Client: What chemical problem does this site pose? The target is a cytoplasmic protein, possibly just one domain, and the binder is an antibody Fv.

Target sequence: MQTFLPHASFAASAAVLDPRRLGKQRVEALQVLRAITVPDYGWRHHPAAKMWRGYVPALTAYSLAVTDAWIEAGYADTVRPQLLAFAPEVDGVAQADLELPPWIGDEAVHRSHRSNLVRKDPEFYGPLFPEVPPDLPYVWPPATR

Starting design: VH: QVQLQESGPGLVKPSETLSLTCTVSGFSVSDSVLHWVRQAPGKGLEWLGVIYPDGKTSYNTPFTSRLTISVDTSKNQFSLKLSSVTAADTAVYYCARSVAGTLLHWGQGTLVTVSS VL: EIVLTQSPDFQSVTPKEKVTITCRASQSVSDRLHWYQQKPDQSPKLLIKHASELASGIPSRFSGSGSGTDFTLTINSLEAEDAATYYCQQDKESPYTFGQGTKLEIK

Consultant: The binder must cover nonpolar patches on helices and loops while accommodating the acidic side chains among them. Every structure and binding effect here is computed by a prediction model, not measured. Numbering runs sequentially along each chain, without an antibody scheme, and binder residues are marked VH or VL.

Client: VH Arg97 forms a salt bridge with target Glu72. Would histidine in its place make binding worse or better?

Consultant: Far worse, by prediction. No reliable bound arrangement emerges. Shorter and mostly neutral, histidine probably cannot sustain the charge pairing.

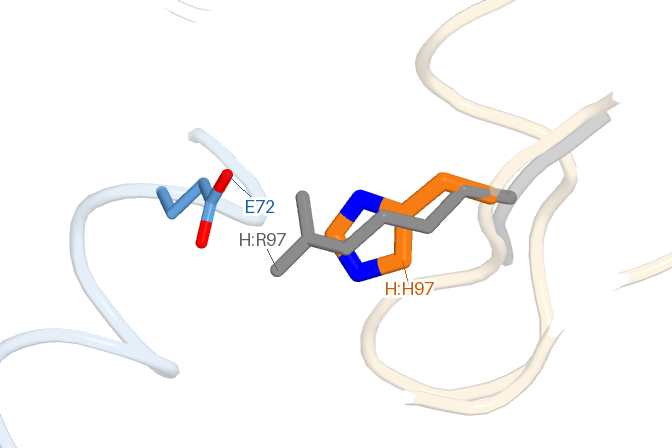
Histidine in place of VH Arg97 near target Glu72, with the old side chain gray, the new one orange and target residues blue. Dashes in these pictures mark polar contacts in a single prediction; only those that persist from model to model count as bonds in the text.

Client: VH Val99 rests against target Glu72 and Ala73. Which way does binding move with lysine in its place?

Consultant: Sharply downward in the model, which cannot place the binder with confidence. Despite the nearby acid, a long, charged side chain may fit poorly here.

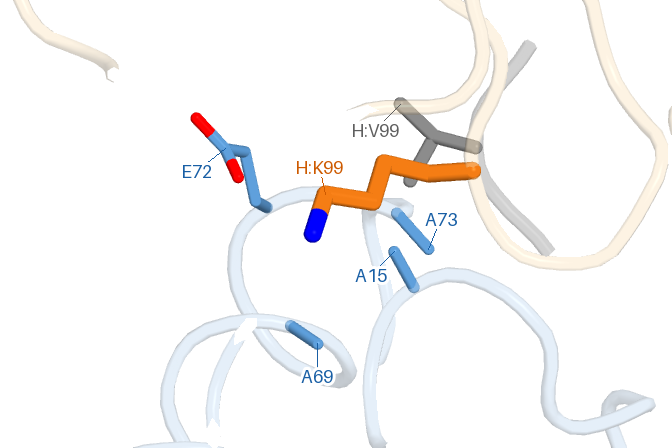
Lysine in place of VH Val99, with target Ala15, Ala69, Glu72 and Ala73.

Client: What affinity change is expected from isoleucine in place of VH Val33 plus phenylalanine in place of VH Tyr52? The valine grazes target Ala15 and Val16; the tyrosine contacts target Leu128.

Consultant: A large predicted decrease. The complex is too uncertain for its contacts to say whether added bulk or the missing hydroxyl is responsible.

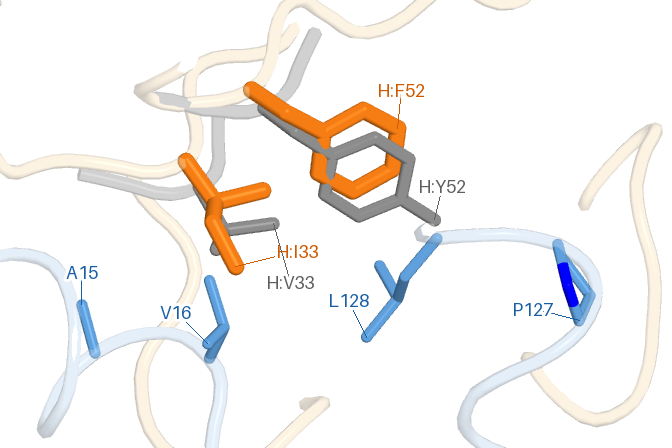
Isoleucine in place of VH Val33 and phenylalanine in place of VH Tyr52, with target Ala15, Val16, Pro127 and Leu128.

Client: VH Ser58 has no consistent target contact. Would asparagine in its place hurt or help?

Consultant: It helps predicted binding, and this variant becomes the current lead. Asparagine just reaches target Pro127, so its longer polar side chain may usefully extend the interface.

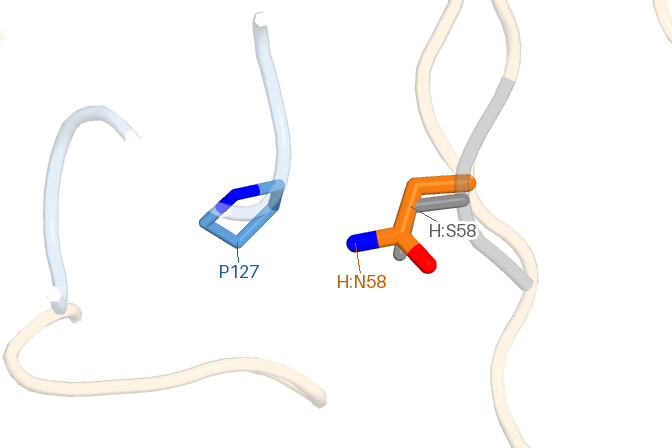
Asparagine in place of VH Ser58, with target Pro127.

Client: Where does binding go with isoleucine in place of VH Val99, which lies against target Glu72 and Ala73?

Consultant: Essentially nowhere in the model, so valine stays. Isoleucine keeps both contacts, suggesting room for a slightly larger branched group. Elsewhere, VH Val33 gains packing against target Val16, while VL Glu53 loses packing against target Tyr75.

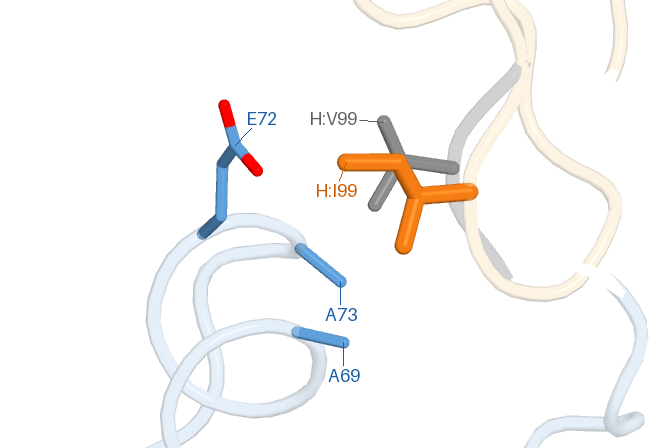
Isoleucine in place of VH Val99, with target Ala69, Glu72 and Ala73.

Client: VL Arg32 makes a salt bridge to target Asp121 and touches target Phe124. What should tryptophan in its place do to affinity?

Consultant: A large decrease is predicted. Tryptophan still meets Phe124 but loses the salt bridge, for which aromatic contact apparently cannot compensate.

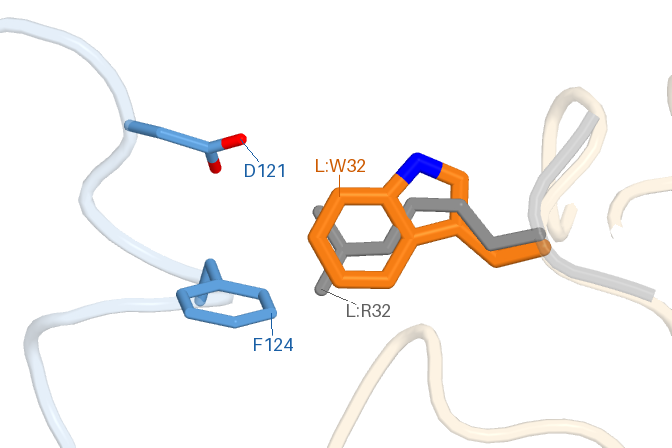
Tryptophan in place of VL Arg32, with target Asp121 and Phe124.

Client: Would isoleucine in place of VH Asp31, with tyrosine in place of VL Lys92, be worse or better? The aspartate hydrogen-bonds to target Ser9 and touches Ala11; the lysine lies against target Glu123, forming a salt bridge.

Consultant: Much worse, as modelled. Isoleucine contacts target Ala11 and Ala12, and tyrosine still touches Glu123, but the hydrogen bond and salt bridge disappear. Either loss could matter.

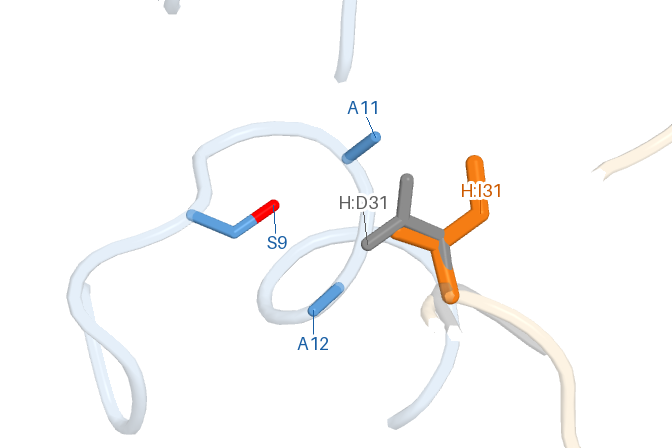
Isoleucine in place of VH Asp31, with target Ser9, Ala11 and Ala12.

Client: Which direction does binding take with isoleucine in place of VH Gly101 and asparagine in place of VL Asp91? The glycine skims target Phe124; the aspartate has no stable target contact.

Consultant: Upward, by prediction, and both edits join the current lead. Isoleucine settles against target Asp18, Pro19 and Phe124, while asparagine brushes Phe124. VH Val33 gains packing against target Val16, and VL His50 loses its hydrogen bond to target Tyr75. Filling space and removing a negative charge near an acidic surface could both help, but their contributions cannot be separated.

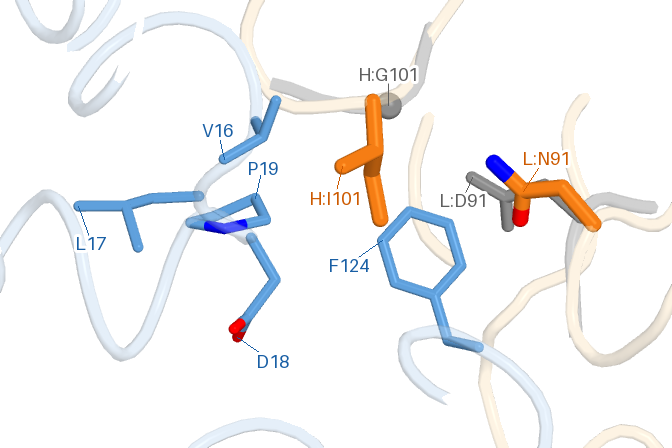
Isoleucine in place of VH Gly101 and asparagine in place of VL Asp91, with target Asp18, Pro19 and Phe124 among the residues drawn.

Client: VH Val33 now nestles against target Ala15 and Val16. What is the expected affinity change with isoleucine in its place, as a single edit?

Consultant: A steep predicted decrease. Isoleucine keeps Val16 but loses Ala15, suggesting a snug spot that an extra carbon disturbs. That may also explain the earlier paired result, though phenylalanine at VH position 52 remains untested alone.

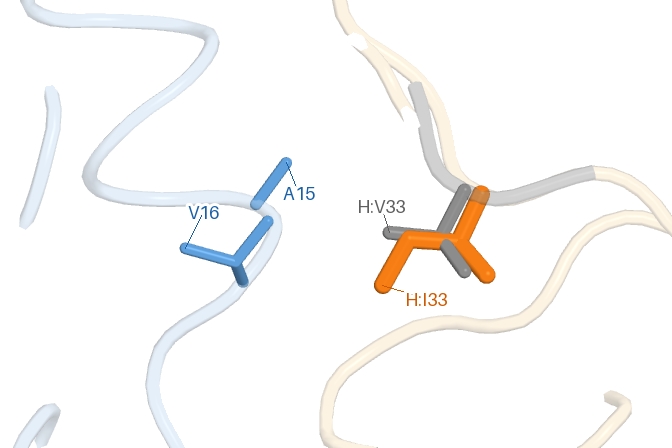
Isoleucine in place of VH Val33, with target Ala15 and Val16.

Client: VH Lys56 currently leans on target Pro130. Would asparagine in its place weaken or strengthen binding?

Consultant: It strengthens computed binding and enters the current lead. Asparagine retains Pro130 and hydrogen-bonds to the backbone of target Pro127 and Leu128. The benefit might come from those bonds or from shedding the long, charged lysine.

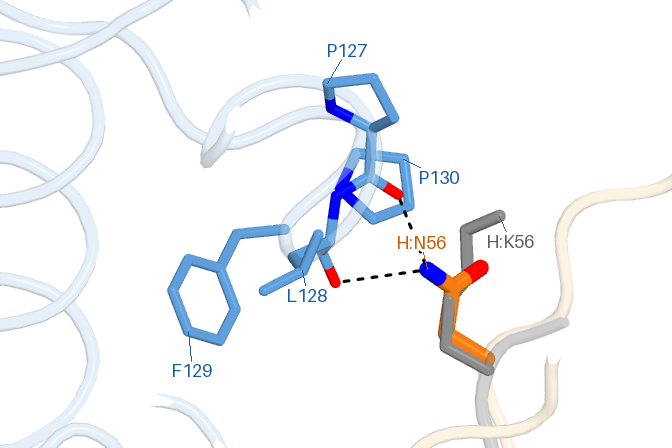
Asparagine in place of VH Lys56, with target Pro127, Leu128, Phe129 and Pro130.

Client: How does binding shift with threonine in place of VH Asp31, which hydrogen-bonds to target Ser9 and touches Ala11?

Consultant: No clear shift is predicted, so aspartate stays. Threonine loses the bond and contacts target Ala11 and Ala12, as isoleucine does. The bond seems dispensable, which casts suspicion on the VL Lys92 edit in that earlier pair without isolating it.

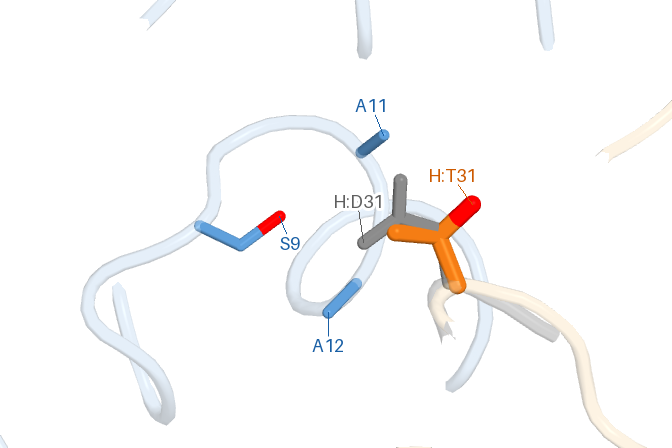
Threonine in place of VH Asp31, with target Ser9, Ala11 and Ala12.

Client: What should happen to affinity with proline in place of VH Val99 and methionine in place of VL Tyr96? The valine contacts target Glu72 and Ala73; the tyrosine lightly touches target Phe124 and Leu128.

Consultant: A large computed decrease. Proline keeps only Glu72, and methionine makes no consistent contact. VH Val33 loses its packing with target Val16, and VH Asn58 loses both packing and a backbone hydrogen bond with target Pro127. Proline may distort its loop, though either edit could contribute.

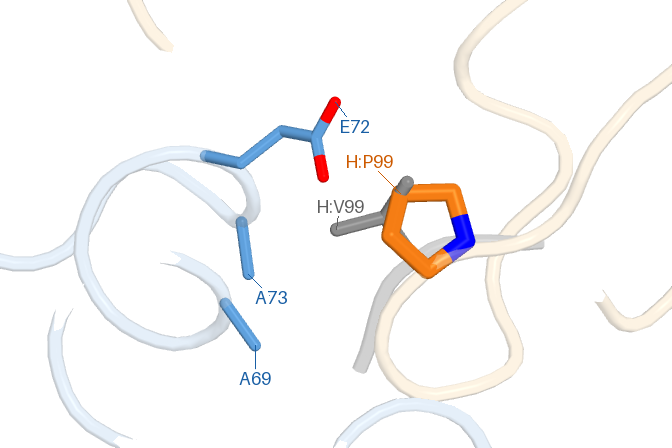
Proline in place of VH Val99, with target Ala69, Glu72 and Ala73.

Client: VH His105 sits against target Glu72. Would tyrosine in its place be worse or better?

Consultant: Neither, by prediction, so histidine stays. Tyrosine keeps the contact and adds a hydrogen bond to Glu72, perhaps worth little because VH Arg97 already pairs with that acid.

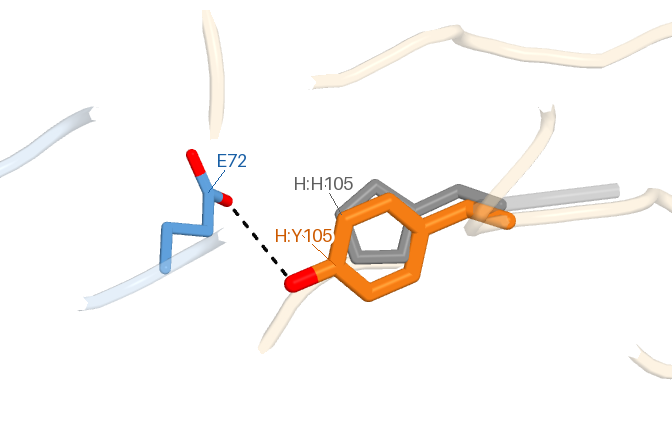
Tyrosine in place of VH His105, with target Glu72.

Client: Which way does binding go with valine in place of VH Asn56, which bonds to the target backbone at Pro127 and Leu128 and touches Pro130?

Consultant: Modelled binding stays about level, and asparagine remains. Valine keeps only the Pro130 contact, so the earlier gain probably owes more to replacing lysine than to the hydrogen bonds.

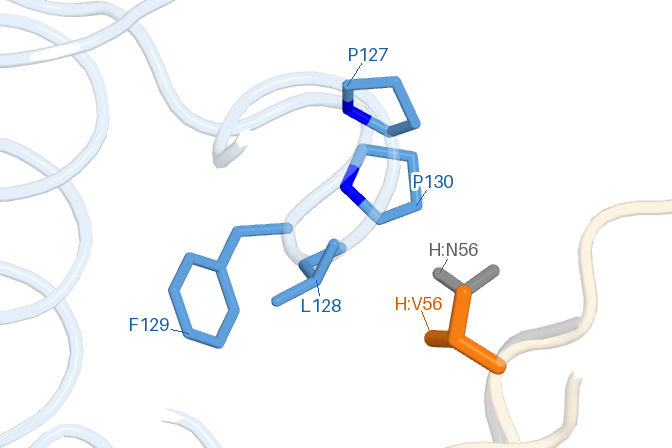
Valine in place of VH Asn56, with target Pro127, Leu128, Phe129 and Pro130.

Client: What affinity change is expected from lysine in place of VL Tyr96, which grazes target Phe124 and Leu128?

Consultant: None to speak of in the prediction, so tyrosine stays. Lysine brushes only Phe124, and VH Asn58 again loses its contacts with target Pro127. This tolerance points toward proline as the likelier problem in the proline and methionine pair.

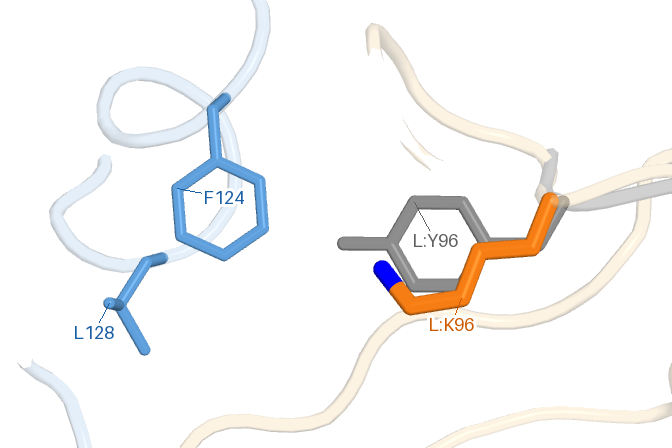
Lysine in place of VL Tyr96, with target Phe124 and Leu128.

Client: Which design comes out best overall?

Consultant: The current lead, with asparagine in place of VH Lys56, VH Ser58 and VL Asp91, and isoleucine in place of VH Gly101. Its predicted binding is far better than the starting design's, and its interface is modelled confidently.

Final design: VH: QVQLQESGPGLVKPSETLSLTCTVSGFSVSDSVLHWVRQAPGKGLEWLGVIYPDGNTNYNTPFTSRLTISVDTSKNQFSLKLSSVTAADTAVYYCARSVAITLLHWGQGTLVTVSS VL: EIVLTQSPDFQSVTPKEKVTITCRASQSVSDRLHWYQQKPDQSPKLLIKHASELASGIPSRFSGSGSGTDFTLTINSLEAEDAATYYCQQNKESPYTFGQGTKLEIK

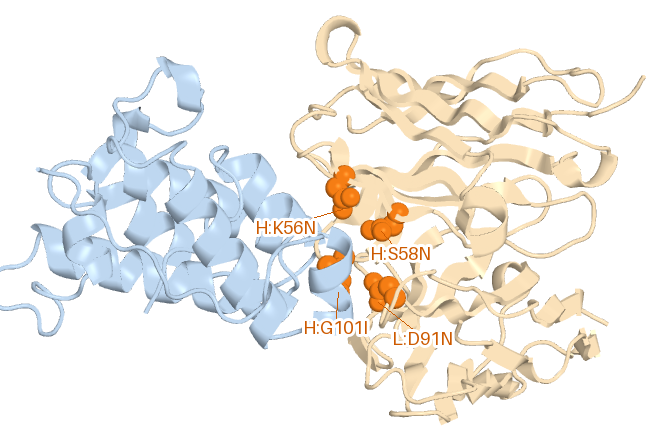
The whole final complex, with the target pale blue, the binder pale orange and side chains that differ from the start as orange spheres.

Client: So what does this target want from a binder?

Consultant: The predictions favor positive partners for its acids: VH Arg97 for target Glu72, VL Arg32 for target Asp121 and, less certainly, VL Lys92 for target Glu123.

They also favor carefully sized nonpolar groups: VH Val33 against target Ala15 and Val16, and valine or isoleucine at VH position 99. VH Ile101, covering target Pro19 and Phe124, is favored together with neutral VL Asn91. Along target Pro127 to Pro130, asparagine suits VH position 58, and a compact, uncharged residue suits VH position 56.

They argue against trading salt bridges for rings, enlarging VH Val33, or putting lysine, and probably proline, at VH position 99. An added hydrogen bond does not by itself promise better predicted binding.